Target, the replicative helicase inhibitor G39P N-terminal domain-containing protein from Pseudomonadota (possibly one domain of it): MTPGQKISNSDRKSFIKAIDDLFLKLELSYHYQFYKVFGTDHRLTEAKKLWAESLKKYPTESINAAVETVIQSNDYLPTLTEILKACSGSMGEINIPSPQEAFIEAQKSSAPRQEFSWTHPIIYWTGKEIGWDLINSPNNTNTFQAFSKTYMRLAKEIRAGKKFDLAPTETSDAIEPIDVELLERLRKKHGL

Starting design, a 64-residue minibinder: SEEELEELYKEEFQEALMRYFRALREGAPEEVVDRLYSIYSNAFLAWVFPGSEVAAEIAREAAQ

Computed backbone of the complex, before any changes:
Amino acid sequence: MTPGQKISNSDRKSFIKAIDDLFLKLELSYHYQFYKVFGTDHRLTEAKKLWAESLKKYPTESINAAVETVIQSNDYLPTLTEILKACSGSMGEINIPSPQEAFIEAQKSSAPRQEFSWTHPIIYWTGKEIGWDLINSPNNTNTFQAFSKTYMRLAKEIRAGKKFDLAPTETSDAIEPIDVELLERLRKKHGL
Amino acid sequence: SEEELEELYKEEFQEALMRYFRALREGAPEEVVDRLYSIYSNAFLAWVFPGSEVAAEIAREAAQ
Repeated sequence: MTPGQKISNSDRKSFIKAIDDLFLKLELSYHYQFYKVFGTDHRLTEAKKLWAESLKKYPTESINAAVETVIQSNDYLPTLTEILKACSGSMGEINIPSPQEAFIEAQKSSAPRQEFSWTHPIIYWTGKEIGWDLINSPNNTNTFQAFSKTYMRLAKEIRAGKKFDLAPTETSDAIEPIDVELLERLRKKHGL
Repeated sequence: SEEELEELYKEEFQEALMRYFRALREGAPEEVVDRLYSIYSNAFLAWVFPGSEVAAEIAREAAQ
């Protein structure tokens, strides 16, 4: 796969069809609400371009799933933002948990963090940026808000195509060797 | 220029959409509707993906 070649011509045609299908599904589902918003050729033209530009970053399958989910739950014609949010939820299938799940995972992690079994590397990078001491603090309400903000920023960068990797990090967090023998002897002595 | 091509692709898409929808409203024969949809779909693709082969073909035709 060459860099910069994210979409083949076959994929481009599939994407265009997905956008056309999306607008047709909205028309069939929302009737006069659709025509009130998209009822002139000019407005429909501009809307199709705007929605296509915003949705280009999602796989066709994610777009199709998002449309079906939103139609099943919305009484009103969805906004572009609602479709994008549903696409992001479908792109939770890009193996990233919710911010709450990610924060809990970060709290459960232990040094050395590069070797912890992260669900996704951005959880590690988010925790590193926020600070592991703050994440594990008993008074961490403001910490979760900051964590979530950073996490969503990194998730946005993934959707824009950035890759995150654990292995090449030169961390200033010196990870002291765990004295496994001492810990085992303590556990045996205390019956744990 | 890229701005001139952007405007070209936009105009092609707008015109193709209007012709396709008019054919549907008027109950045109299926063969006509299918052809107009193909033109419309290519114009849409060219506007969304200006680096595509479809976009390049439209640009070459416009330069002649």

The site is mostly helical. One stretch of the target presents the hydrophobic Phe15, Ile16 and Ile19, flanked by Arg12, Lys13 and Asp20. Another runs from Asp41 to Lys56 and sets Leu44, Thr45 and Ala52 among charged side chains. The binder's first helix lies along target residues Asp41 to Lys48, while its second helix and the following loop span both stretches.

The structures are predicted, and every binding outcome is computed from them rather than measured. Each design is compared with its parent, the best design up to that point.

## Design 1: F13M

Binder Phe13, in the first helix, rests against target Thr45 and Lys48. For F13M, predicted binding is far lower than for the starting design, which remains the parent. The variant has no reliable placement on the target, so its contacts cannot explain the loss. In this setting, a flexible methionine may support the helix less well than a rigid ring.

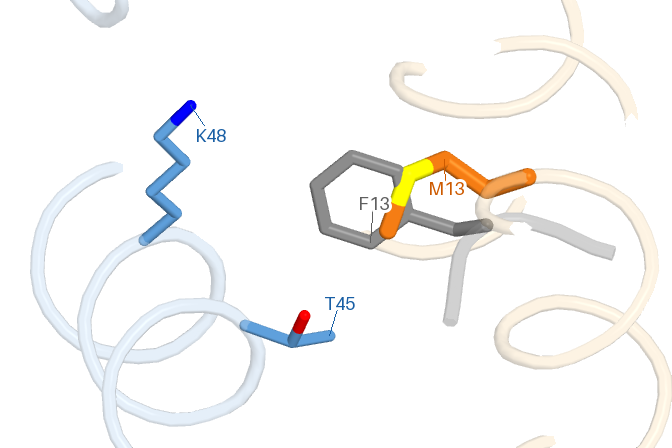
F13M beside target Thr45 and Lys48, with the old side chain in gray, the new one in orange and target residues in blue. The close-ups each come from a single predicted structure, whose polar contacts are dashed; the text counts only contacts that most of the models share.

## Design 2: F49V

Binder Phe49, in the loop after the second helix, contacts target Arg12, Phe15, Ile16 and Lys56. On this prediction, F49V would make binding much weaker, and the change is dropped. No dependable bound arrangement emerges. Valine is hydrophobic but probably too short to cover the surface that the ring reaches.

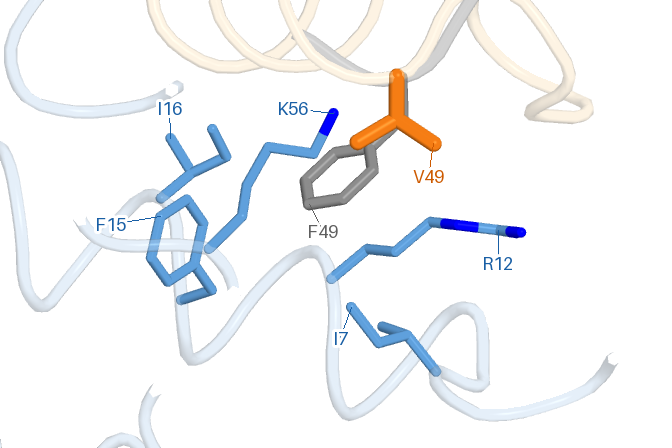
F49V laid onto the parent's pose, with target Ile7, Arg12, Phe15, Ile16 and Lys56.

## Design 3: F44R

Binder Phe44, in the second helix, sits among target Ile16, Ile19, Asp20, Lys48 and Ala52. Should F44R be made, recognition of the target is expected to deteriorate sharply, so the parent stands. How the variant would dock is uncertain. Arginine could in principle pair with target Asp20, but burying its charge between the isoleucines and near Lys48 likely costs more.

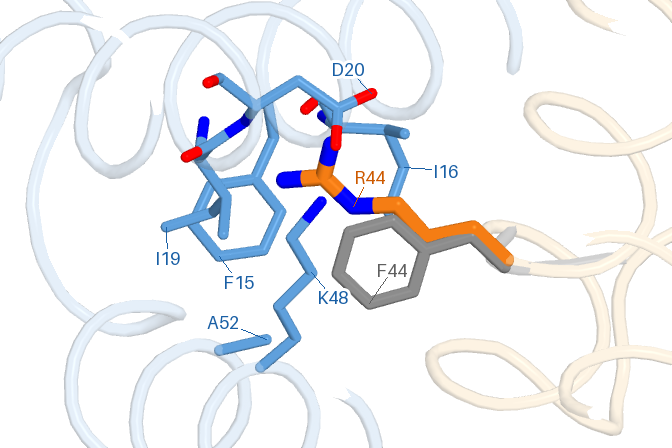
F44R overlaid on the parent's pose, among target Phe15, Ile16, Ile19, Asp20, Lys48 and Ala52.

## Design 4: F13M/Q14M

These changes alter neighbours in the first helix: binder Phe13 touches target Thr45 and Lys48, and binder Gln14 also leans on that threonine. With F13M/Q14M in place, the modelled binder plausibly binds much worse, and neither change is kept. There is no trustworthy pose to inspect. The second methionine does not rescue F13M, and its own effect cannot be separated.

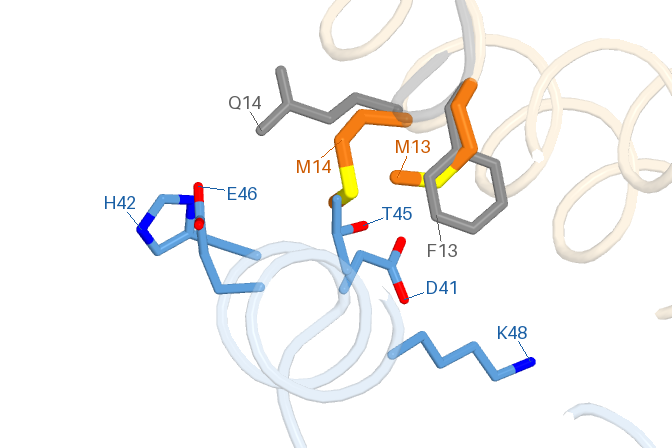
F13M/Q14M laid onto the parent's pose, near target Asp41, His42, Thr45, Glu46 and Lys48.

## Design 5: F49D

F49D puts an aspartate in place of the binder loop ring that meets target Arg12, Phe15, Ile16 and Lys56. Computed binding strength seems far lower than for the parent, which is retained. The variant finds no convincing position. Although positive target residues lie nearby, a short carboxylate is probably a poor substitute for nonpolar contact with target Phe15 and Ile16.

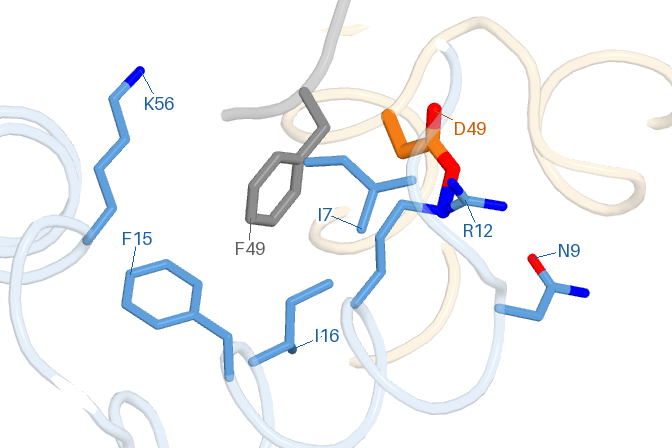
F49D with target Ile7, Asn9, Arg12, Phe15, Ile16 and Lys56.

## Design 6: M18S/W47Y

Binder Met18, in the first helix, lies against target Asp41. Binder Trp47, in the second, covers target Thr45 and Lys49 and has a backbone hydrogen bond to the latter. M18S/W47Y puts predicted binding up relative to the parent, and both changes carry forward.

Binder Ser18 now hydrogen-bonds to target Asp41, while Tyr47 keeps the packing and backbone bond with target Lys49. A hydroxyl plausibly suits the carboxylate better than methionine does, and the smaller ring may be sufficient. Neither change is tested alone, so the gain belongs to the pair.

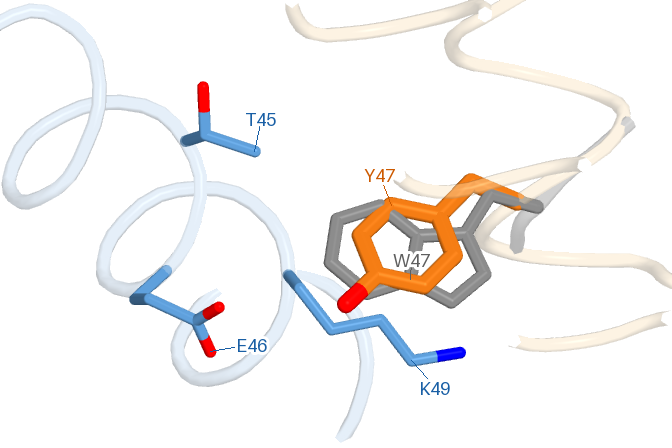
W47Y beside target Thr45, Glu46 and Lys49.

## Design 7: N42D/L45P

In the binder's second helix, Asn42 has no consistent partner, while Leu45 lies across target Arg12, Lys13 and Ile16. For N42D/L45P, modelled binding is much lower, and M18S/W47Y stays the parent. The complex is too uncertain to assign contacts. Proline lacks a backbone amide hydrogen and may distort the helix, though the new aspartate could also contribute.

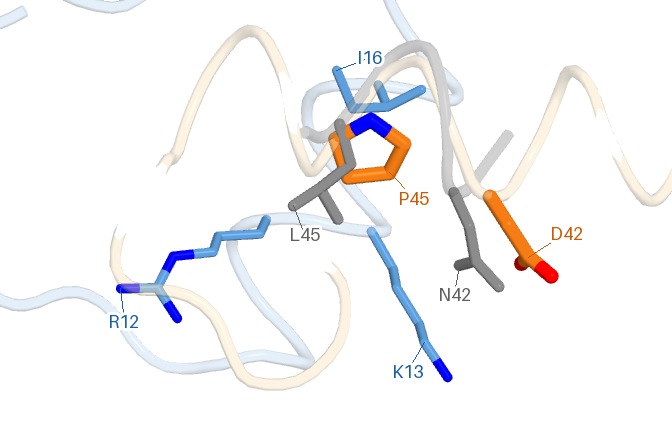
N42D/L45P with target Arg12, Lys13 and Ile16.

## Design 8: F44R

F44R now enters the M18S/W47Y parent, where binder Phe44 still contacts target Ile16, Ile19, Asp20, Lys48 and Ala52. The prediction is that it would make binding far weaker, and it is set aside. Again no credible pose results. The same outcome in two backgrounds suggests that this largely nonpolar spot accommodates arginine poorly.

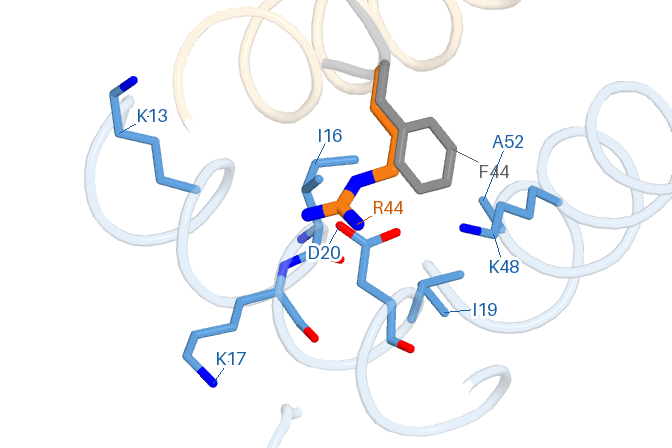
F44R placed on the parent's pose, with target Lys13, Ile16, Lys17, Ile19, Asp20, Lys48 and Ala52.

## Design 9: E53S

Binder Glu53, in the third helix, only grazes target Asn9. Should E53S be made, recognition is predicted to continue essentially unaltered, and the parent keeps Glu53. Binder Ser53 hydrogen-bonds to target Asn9, and elsewhere binder Arg25 gains a salt bridge with target Asp41. These added contacts bring no clear benefit, perhaps because water competes for polar groups at the edge of the site.

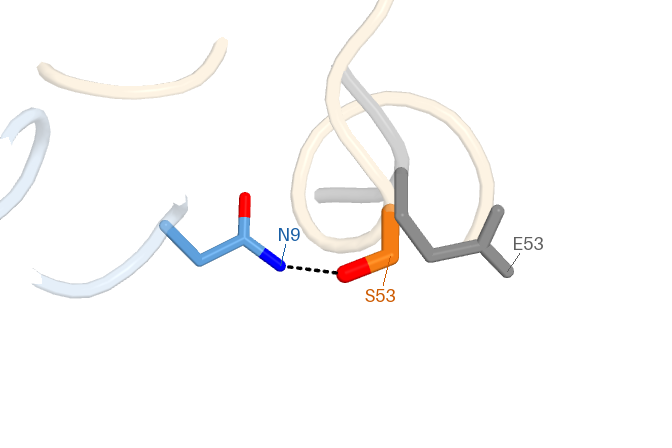
E53S next to target Asn9.

## Design 10: F49S

F49S places a small polar residue where binder Phe49 nestles against target Arg12, Phe15, Ile16 and Lys56. With it in place, the binder is predicted to bind much worse, so the parent is unchanged. Its position on the target is unresolved. Because serine is uncharged, the likely problem it shares with valine and aspartate is the missing large ring.

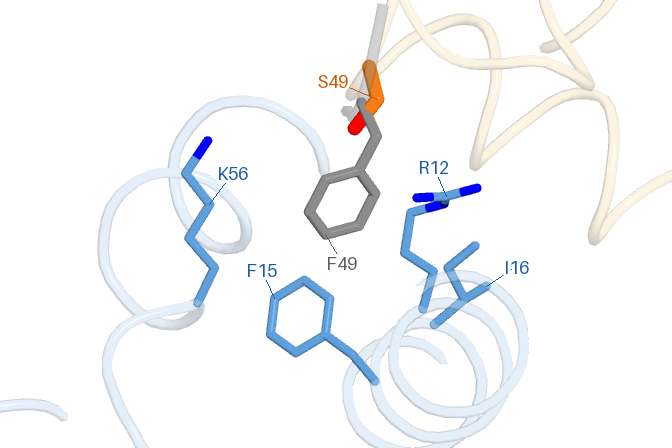
F49S with target Arg12, Phe15, Ile16 and Lys56.

## Design 11: F13M/L45E

Binder Phe13 contacts target Thr45 and Lys48, and binder Leu45 contacts target Arg12, Lys13 and Ile16. Predicted binding strength for the F13M/L45E variant seems far higher than for the parent, and it becomes the new parent.

Binder Met13 keeps the partners of the old ring. Glu45 still lies against target Arg12 and Ile16 and forms salt bridges with Arg12 and Lys13, while binder Lys10 gains packing against target Glu46. Charge pairing is a plausible contributor, but L45E is not tested alone. F13M fares very poorly in the starting design, so its effect appears to depend on the surrounding sequence.

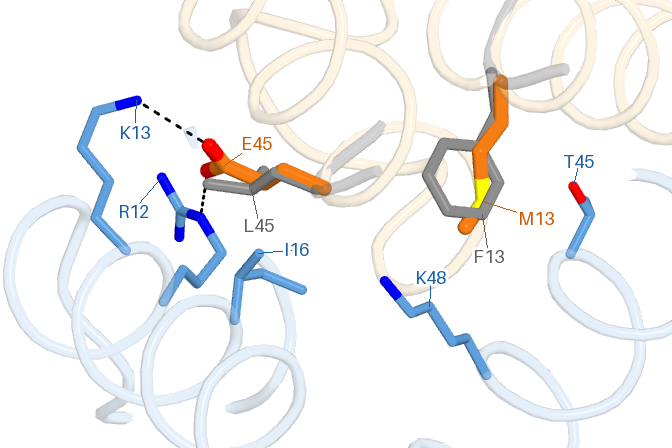
F13M/L45E with target Arg12, Lys13, Ile16, Thr45 and Lys48.

## Design 12: S41L/E45L

In the second helix, binder Ser41 just brushes target Ile16, while Glu45 touches that residue and pairs with target Arg12 and Lys13. S41L/E45L leaves computed binding about flat against the parent and is not carried forward.

Binder Leu41 meets target Asp20, and Leu45 resumes packing on target Arg12, Lys13 and Ile16. Binder Tyr37 gains contact with target Lys17, while binder Leu17 loses target Asp41. The added packing may offset the lost salt bridges. Since Met13 is still present, the binder can evidently tolerate it without Glu45 in this combination.

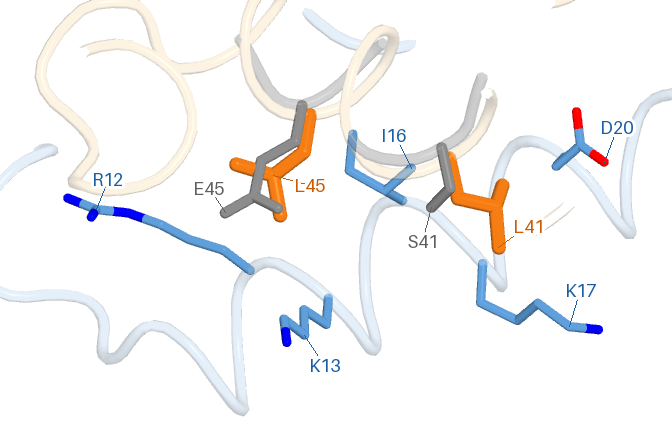
S41L/E45L with target Arg12, Lys13, Ile16, Lys17 and Asp20.

## Design 13: F21R

Binder Phe21, in the first helix, rests on target Leu44. For F21R, predicted binding is higher, and the change joins the parent. Binder Arg21 maintains contact with target Leu44 and reaches Glu27 for a salt bridge, although binder Leu17 no longer touches target Asp41. Arginine likely fits because its hydrocarbon stem provides packing while its charged tip finds an acidic partner.

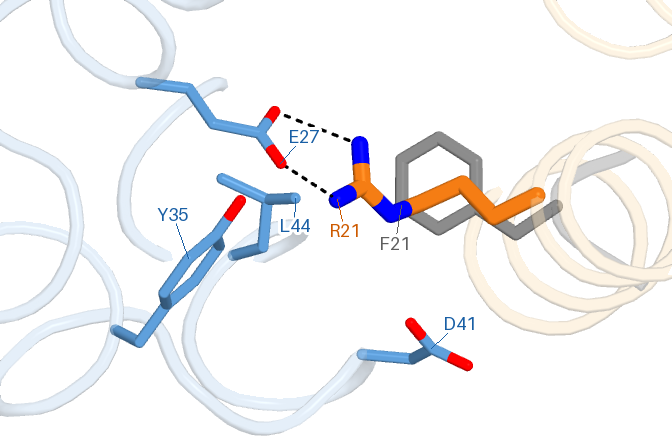
F21R among target Glu27, Tyr35, Asp41 and Leu44.

## Design 14: F49V

F49V is applied to the parent carrying Arg21, whose Phe49 still engages target Arg12, Phe15, Ile16 and Lys56. On this prediction, it would make binding far weaker, and Phe49 stays. Binder Val49 makes only glancing contact with target Met1. Binder Tyr47 loses a hydrogen bond to target Glu46, and binder Val48 loses its backbone bond to target Lys56. The ring therefore seems to help seat the adjoining end of the second helix.

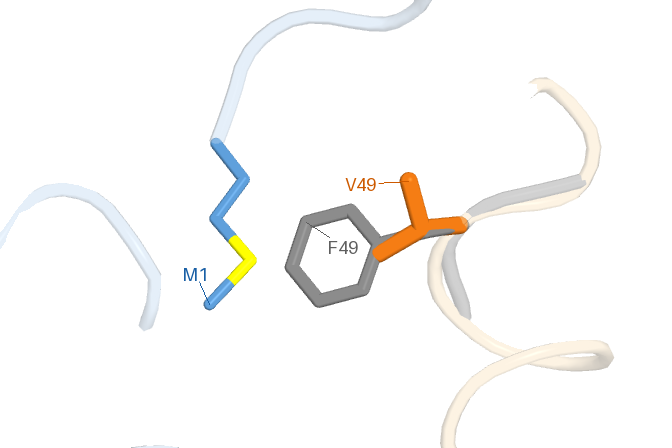
F49V with target Met1, the parent binder laid onto the new pose.

## Design 15: Y37D

Binder Tyr37, in the second helix, hydrogen-bonds to target Asp20. Should Y37D be made, recognition is expected to remain much the same, and the parent keeps its tyrosine. Binder Asp37 has no persistent contact with the target. The lost bond appears dispensable, possibly because binder Tyr40 also bonds to target Asp20.

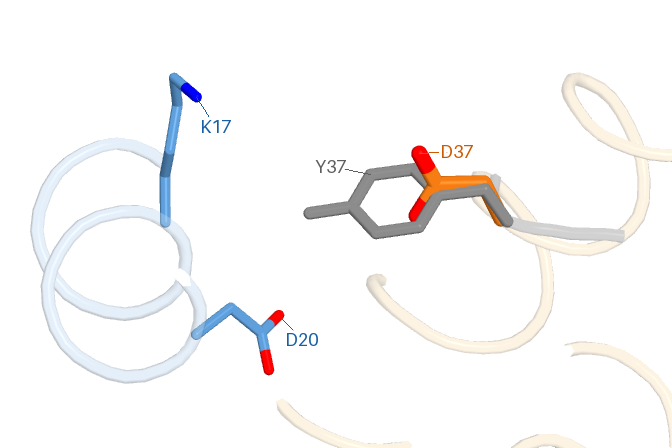
Y37D near target Lys17 and Asp20.

## The best design and what the site favors

The best overall is design 13, which carries F13M/M18S/F21R/L45E/W47Y: SEEELEELYKEEMQEALSRYRRALREGAPEEVVDRLYSIYSNAFEAYVFPGSEVAAEIAREAAQ

Its interface is modelled with confidence, and its predicted binding is far better than that of the starting design.

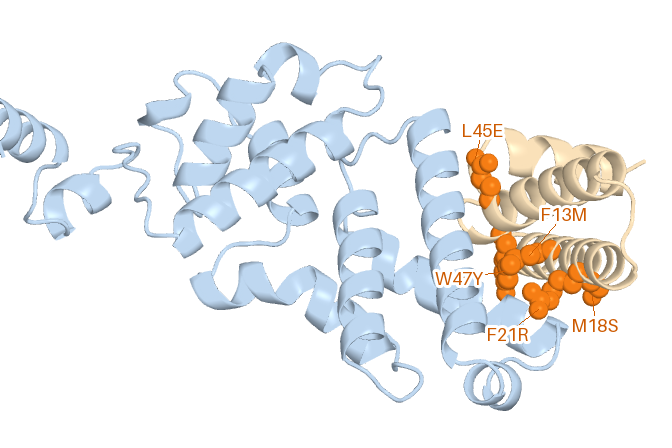
The whole final complex, with the target in pale blue, the binder in pale orange and side chains that differ from the start as orange spheres.

The predictions favor large hydrophobic rings at binder positions 44 and 49, over the target patch of Phe15, Ile16 and Ile19. Binder Tyr47 lies along target Thr45 and Lys49, and Met13 serves against target Thr45 and Lys48, though only alongside other changes. Binder Lys10, Leu17, Tyr40 and Val48 also line the interface but are never varied.

Around this core, the predictions favor side chains that complement the target's charges. Binder Arg21 facing target Glu27 is the clearest case. Binder Ser18 by target Asp41 and Glu45 by target Arg12 and Lys13 each belong to a favorable pair of changes, and leucines at binder positions 41 and 45 do about as well as Ser41 with Glu45. Binder positions 37 and 53 seem indifferent to the changes tried.

The predictions argue against a small side chain at binder position 49, arginine at 44, and the N42D/L45P pair, which puts proline in the second helix. They favor keeping the aromatic core and adding charge where a side chain can retain its packing while reaching an oppositely charged target residue.